Client: The target is a toxin from Pseudomonadota.

Target sequence: MKKLSLRITKVADQDLDDLYTEGFTTWGEAQADRYYDGLLERFERICEHPKMYPAVDDIREGYRRSVYEKHAIYYVVEGEAVEIRAVVKYQDVGSRL

Starting binder: DENEVYDAEDYAKEVEKAKAKTEEIARKHPGSKTLVRLAERLWVGWIRLYKLLKRLQDELEAANQ

Predicted structure:
């Protein structure tokens, strides 16, 4: 199965710095490192199966969302690349029910 | 620009700039081990992301040959 390449927007790159910094200052280096590595593994999963995670055209046309732990990864498929557009905290409203 | 996109080559340039900034922080703030360590870990994170971007790009190029 052909993997797509990966690109990241400047905004999403800053999101990664912010989430790492918060993890480092809140939980310490070891947990922040583990979380970051898992997030990058998810980026690779997205490149392997770019249409596996739901389209969220109602939020923004062409976007898909993959939820990893406490964050939603927003991305688009552009030709043979996945572009990561944002990585933001995710509130799972369904978990309240 | 919010839509400015980094591929592997673009990101390699950012990693080099970040290395220089990390070294400057360590030199200017020798007593702030937490700030220096955070800067070092961010730089390591950028290297990890670069390696992923580059590997996936190389794999796609090989698959297309």
């Amino acid at each position: 199965m052909k993997k797509l390449s990966l690109r990241i927007t400047k905004v999403a790159d800053q999101d990664l710095d912010d989430l790492y910094t918060e993890g480092f200052t809140t939980w310490g280096e070891a947990q922040a490192d583990r979380y970051y590595d898992g997030l990058l593994e998810r980026f690779e999963r997205i490149c392997e199966h770019p249409k596996m995670y739901p389209a969220v055209d109602d939020i923004r046309e062409g976007y898909r969302r993959s939820v990893y732990e406490k964050h939603a990864i927003y991305y688009v498929v552009e030709g043979e690349a996945v572009e990561i557009r944002a990585v933001v905290k995710y509130q799972d409203v369904g978990s309240r029910l | 620009d919010e839509n400015e996109v980094y591929d592997a080559e673009d990101y390699a340039k950012e990693v080099e700039k970040a290395k220089a900034k990390t070294e400057e922080i360590a030199r200017k703030h020798p007593g702030s081990k937490t700030l220096v360590r955070l800067a070092e870990r961010l730089w390591v994170g950028w290297i990890r992301l670069y390696k992923l971007l580059k590997r996936l790009q190389d794999e796609l190029e090989a698959a297309n040959q």

Consultant: All structures and binding effects here are computed, so they are plausible estimates rather than measurements.

Client: The first step is N3T+Q57R. Binder N3 only grazes target R85, and Q57 grazes target S5. What happens?

Consultant: Predicted binding is greatly reduced. The variant cannot be placed reliably on the target, and such faint original contacts don't explain why. The starting design remains the baseline.

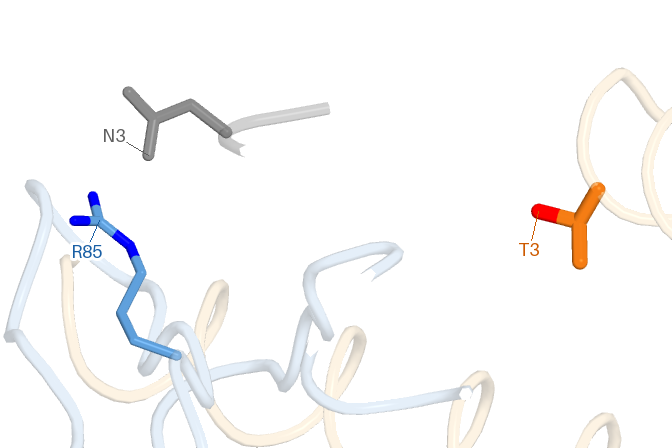
N3T overlaid on the earlier pose near target R85, with the old side chain gray, the new one orange and the target blue. Here and below, any dashes link polar atoms that lie close in one sampled model; the text follows the consensus of the predictions, so the two can differ.

Client: What about Y6I+L52F? Y6 lies against target I8, K10 and D13, with a backbone hydrogen bond to I8. L52 touches target L6, L40 and E44.

Consultant: This greatly reduces predicted binding. Both replacements keep those partners, but binder Y11 loses its hydrogen bond and packing with target D13, and binder L56 leaves target C47. The new shapes may disturb their neighbors, though neither mutation is isolated. The baseline stays.

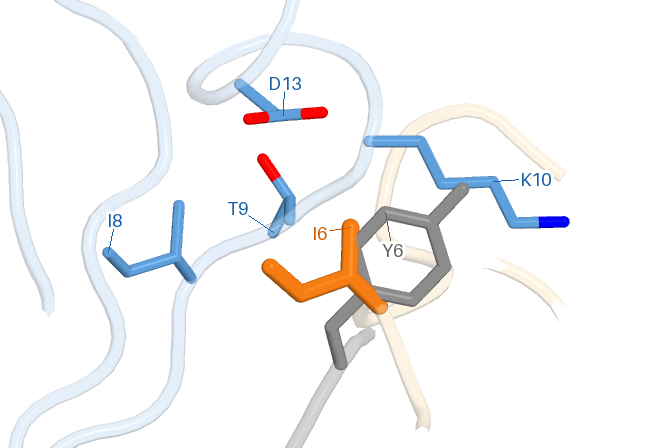
Y6I beside target I8, T9, K10 and D13.

Client: Next is E2P+L56N. E2 brushes target T9 and V11, while L56 rests on target L6 and C47.

Consultant: Predicted binding is improved, and both mutations enter the baseline. P2 makes a backbone hydrogen bond with target V11, while N56 touches target K3 and S5 and hydrogen-bonds to E44. Proline may steady the binder's opening loop by restricting its backbone, but either mutation could be responsible.

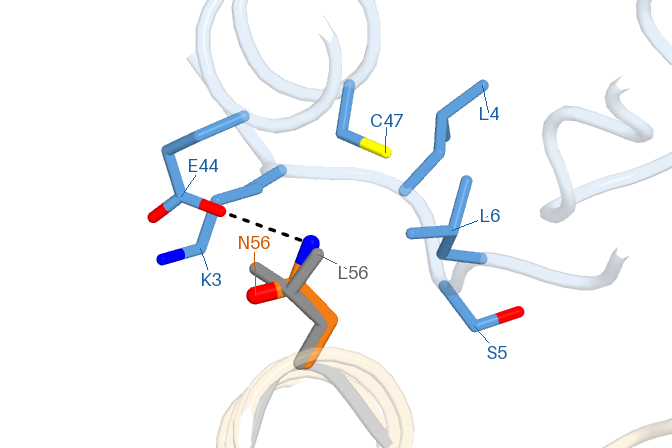
L56N among target K3, S5, L6, E44 and C47.

Client: How does R37Q+L42W fare? R37 touches target F24 and forms a salt bridge with E29. L42 sits against target D17 and Y20.

Consultant: Predicted binding is sharply reduced, and no dependable bound arrangement emerges. Glutamine removes a charge and tryptophan may be too bulky against the target helix; either could matter. Neither is kept.

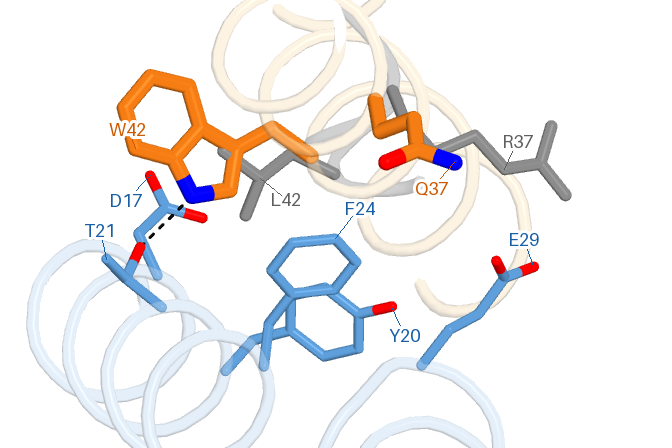
R37Q+L42W with target D17, Y20, T21, F24 and E29.

Client: And L60R+A63L? L60 contacts target K2, S5 and E80, while A63 hardly reaches that same K2.

Consultant: The pair reduces predicted binding, so the baseline holds. R60 gains a salt bridge with target E80 and a hydrogen bond to the backbone of target K3, while L63 stays peripheral. However, R60 sits near the positive target K2, which loses its hydrogen bond with binder N64. Repulsion may outweigh the new attractions.

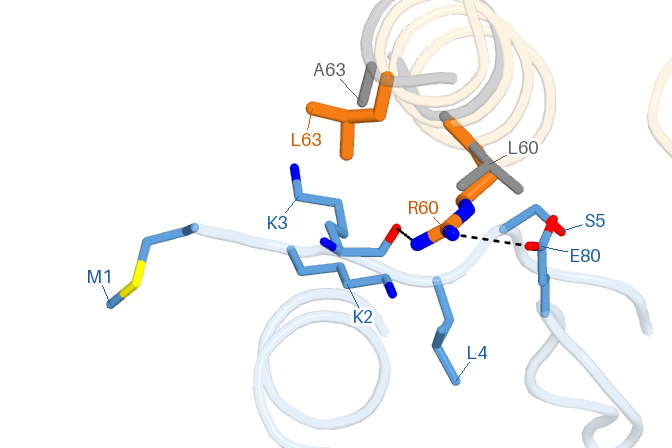
L60R+A63L near target K2, K3, L4, S5 and E80.

Client: Take R41E+L60G. R41 lies on target Y20 and forms salt bridges with E29 and D33. L60 still meets target K2, S5 and E80.

Consultant: Here predicted binding is greatly reduced, with no trustworthy placement of the binder. Glutamate would face an acidic patch, while glycine removes packing and tends to loosen helices. Both are plausible causes, and both mutations are dropped.

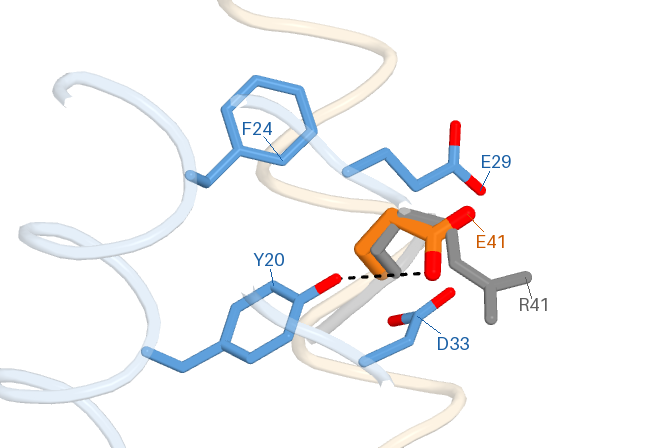
R41E with target Y20, F24, E29 and D33.

Client: What does G45R+R48K do? The backbone of G45 hydrogen-bonds to target Y36, and R48 pairs with target D37.

Consultant: It improves predicted binding and becomes the baseline. R45 keeps the backbone bond, forms salt bridges with target D13 and D17, and lies against L16 and Y36. K48 retains the bridge to target D37 and also touches Y36. Reaching the acidic pair looks helpful, although the lysine may contribute too.

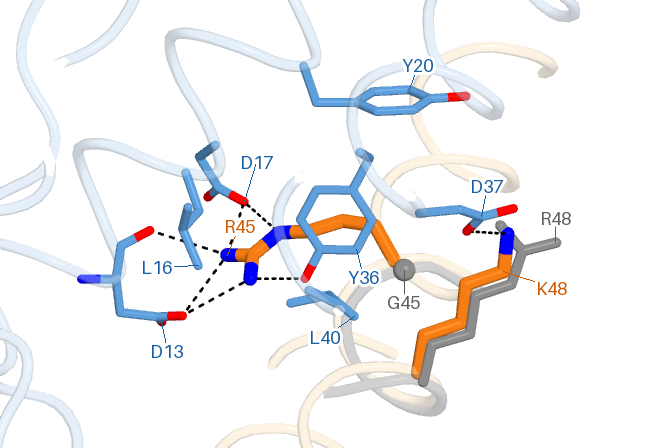
G45R+R48K facing target D13, L16, D17, Y36 and D37.

Client: Now D1R+N64D. D1 skims target K10, and N64 hydrogen-bonds to target K2 and E80.

Consultant: Predicted binding is reduced, leaving the baseline as it is. R1 remains marginal, D64 holds no lasting contact, and binder L60 slips off target K2 and E80. Aspartate lacks asparagine's side-chain hydrogen-bond donor and may be repelled by target E80, loosening this end of the helix.

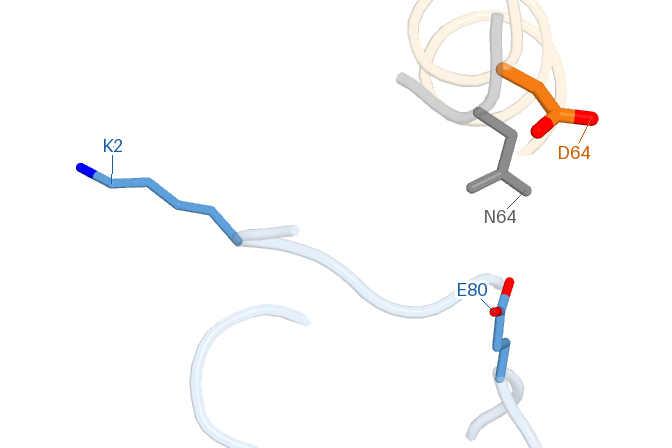
N64D near target K2 and E80.

Client: How about W46K+N56L? W46 touches and hydrogen-bonds to target D17. In this baseline, N56 touches only target K3.

Consultant: Predicted binding is improved, and both mutations carry forward. K46 forms salt bridges with target D13 and D17. The restored L56 keeps target K3 and regains L6 and C47. A positive charge plausibly suits the acidic patch, and leucine the nonpolar one. Since this reverses L56N, each time alongside another mutation, neither step settles which residue is preferable there.

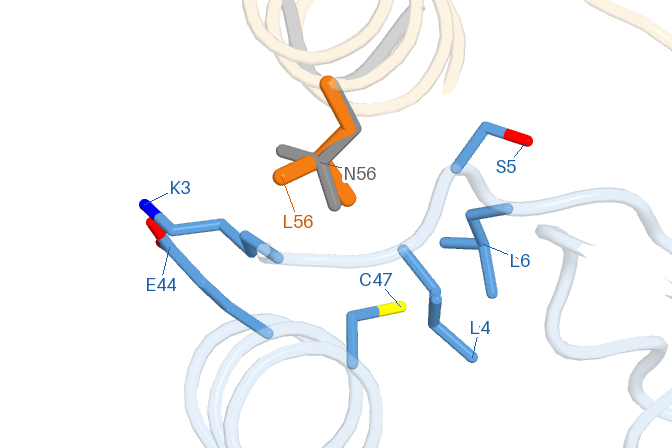
N56L among target K3, S5, L6, E44 and C47.

Client: Next comes T34V+R41K. T34 grazes target F24. R41 touches target Y20, F24 and E29, hydrogen-bonds to Y20, and bridges to E29 and D33.

Consultant: Predicted binding is essentially unchanged, so the baseline stays. V34 remains peripheral. K41 keeps the packing and the bridge to target D33, suggesting that the lost hydrogen bond and the bridge to target E29 are dispensable.

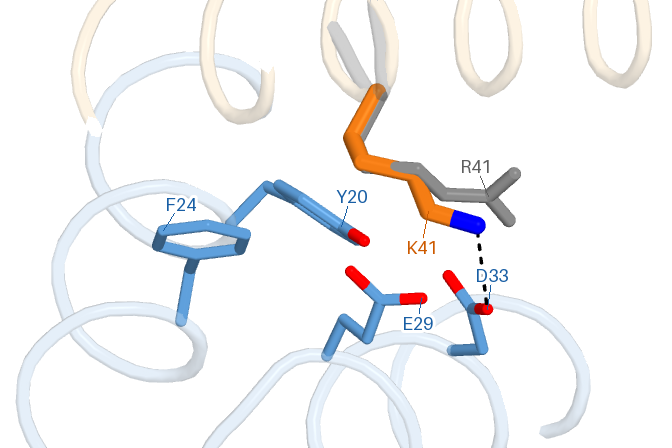
R41K beside target Y20, F24, E29 and D33.

Client: And D7E+L53M? Binder D7 leans on target R7, and L53 on target L6.

Consultant: These leave predicted binding about the same, and neither is adopted. M53 covers the same leucine, while E7 adds a salt bridge with target R7. Such a bridge may gain little when water competes for both charges.

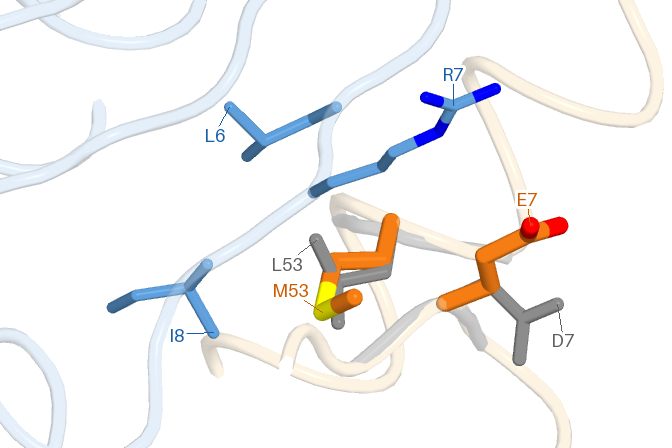
D7E+L53M alongside target L6, R7 and I8.

Client: What follows from R45A+R55A? R45 engages target D13, L16, D17 and Y36. R55 bridges to target E44 but sits near the positive target K3.

Consultant: Predicted binding is roughly unchanged, and the baseline holds. A45 keeps only its packing and backbone bond with target Y36, and A55 has no stable partner. Binder K46 may serve the acidic pair well enough alone, while removing R55 gives up an attraction and a repulsion together.

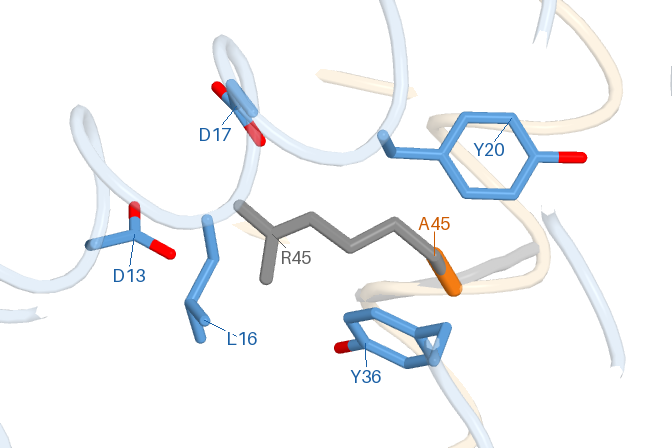
R45A facing target D13, L16, D17, Y20 and Y36.

Client: Consider P2I+R41K. P2 now just brushes target K10 and V11, and R41 still meets target Y20, F24, E29 and D33.

Consultant: There is no appreciable change in predicted binding, and neither is kept. I2 makes no steady contact, and K41 again preserves the packing and the bridge to target D33. Proline appears inessential in this background.

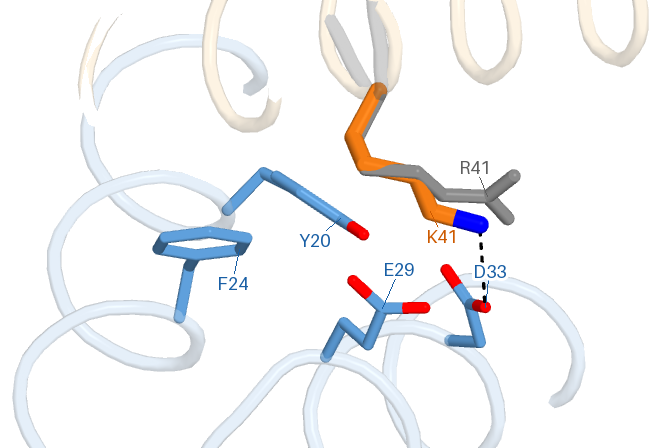
R41K with target Y20, F24, E29 and D33.

Client: What about R45G+L60N? R45 spans target D13, L16, D17 and Y36, while L60 rests against target K2 and E80.

Consultant: Predicted binding stays about level, so the baseline remains. G45 retains just the backbone bond to target Y36. N60 touches target S5 and hydrogen-bonds to the backbone of K3. The arginine again looks dispensable, perhaps because binder K46 supplies a positive charge nearby.

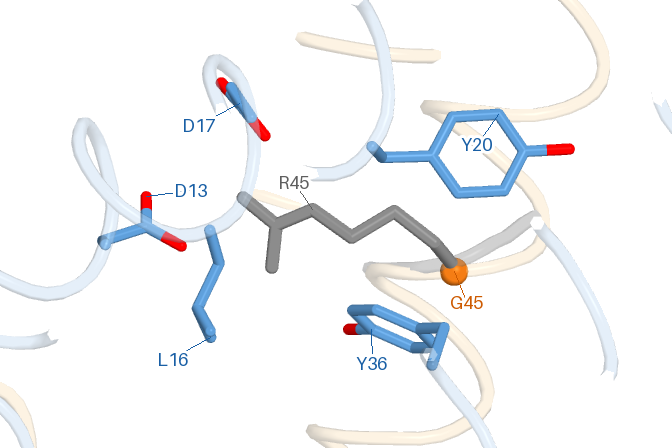
R45G beside target D13, L16, D17, Y20 and Y36.

Client: And T34I+R41A? T34 skims target F24, and R41 contacts the target's aromatic Y20 and F24 and acidic E29 and D33.

Consultant: Predicted binding is effectively unchanged, and the baseline stands. I34 stays marginal, while A41 still touches target Y20 and F24 but forms no salt bridges. A positive charge seems optional here, so the reduction with R41E+L60G more likely reflects the added negative charge, the glycine, or both.

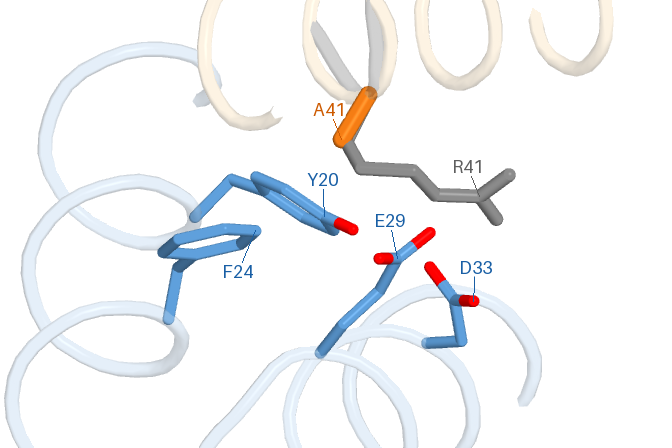
R41A near target Y20, F24, E29 and D33.

Client: How does L49E+R55F do? L49 nestles against target I8 and F43. R55 pairs with target E44, close to K3.

Consultant: Predicted binding is reduced, and the pair is dropped. E49 leaves those nonpolar partners, hydrogen-bonds to target Y36 and sits near the negative target D13. F55 makes little contact, and binder Y6 loses its packing against target I8. Since losing R55 is tolerated in R45A+R55A, a charge in a hydrophobic site is the likelier cause.

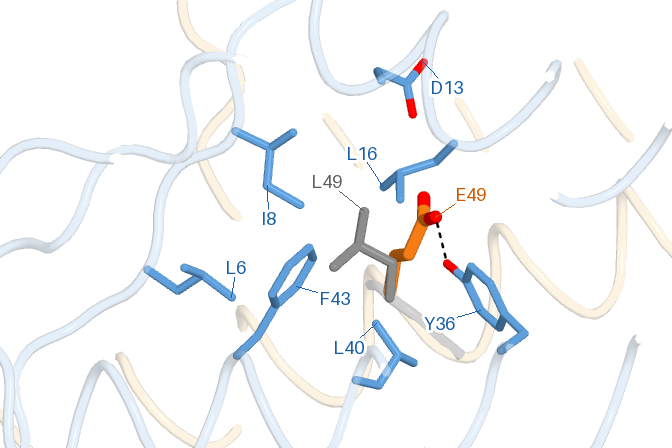
L49E among target I8, D13, Y36, L40 and F43.

Client: Which design ranks highest overall?

Consultant: The baseline reached with W46K+N56L: DPNEVYDAEDYAKEVEKAKAKTEEIARKHPGSKTLVRLAERLWVRKIKLYKLLKRLQDELEAANQ

It differs from the start by E2P+G45R+W46K+R48K. Its predicted binding is greatly improved, and its interface is modelled with confidence.

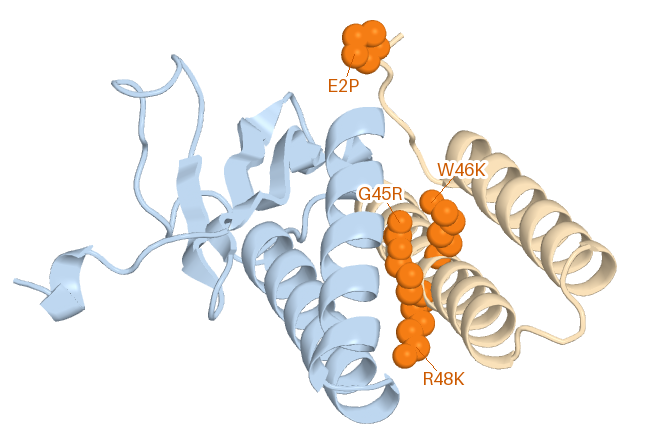
The whole final complex, with the target pale blue, the binder pale orange and side chains that differ from the start as orange spheres.

Client: So what does this target want from a binder?

Consultant: The predictions favor a loop paired with the target's strand, plus a helix combining hydrophobic packing with positive charges. In the loop, binder E4 and Y6 make backbone bonds with target K10 and I8, while binder Y11 reaches target D13 from nearby. Along the helix, L38 and L42 cover the area around target Y20, and L49, L52, L53 and L56 cover target L6, I8, L40, F43 and C47. Leucine-sized nonpolar side chains appear suitable, with methionine tolerated at 53.

Positive residues at binder 46 and 48 complement target D13, D17 and D37, and binder R37 pairs with target E29. With K46 present, positions 41 and 45 each accept small residues, despite arginine's extensive contacts. At the helix's end, neutral N64 suits target K2 and E80.

The predictions argue against acidic residues at binder 41, 49 and 64, arginine at 60, and bulky aromatics at 42 and 52. They also advise caution with Y6I, R37Q and N3T+Q57R. Each warning comes from paired mutations, so blame on any single position remains an inference.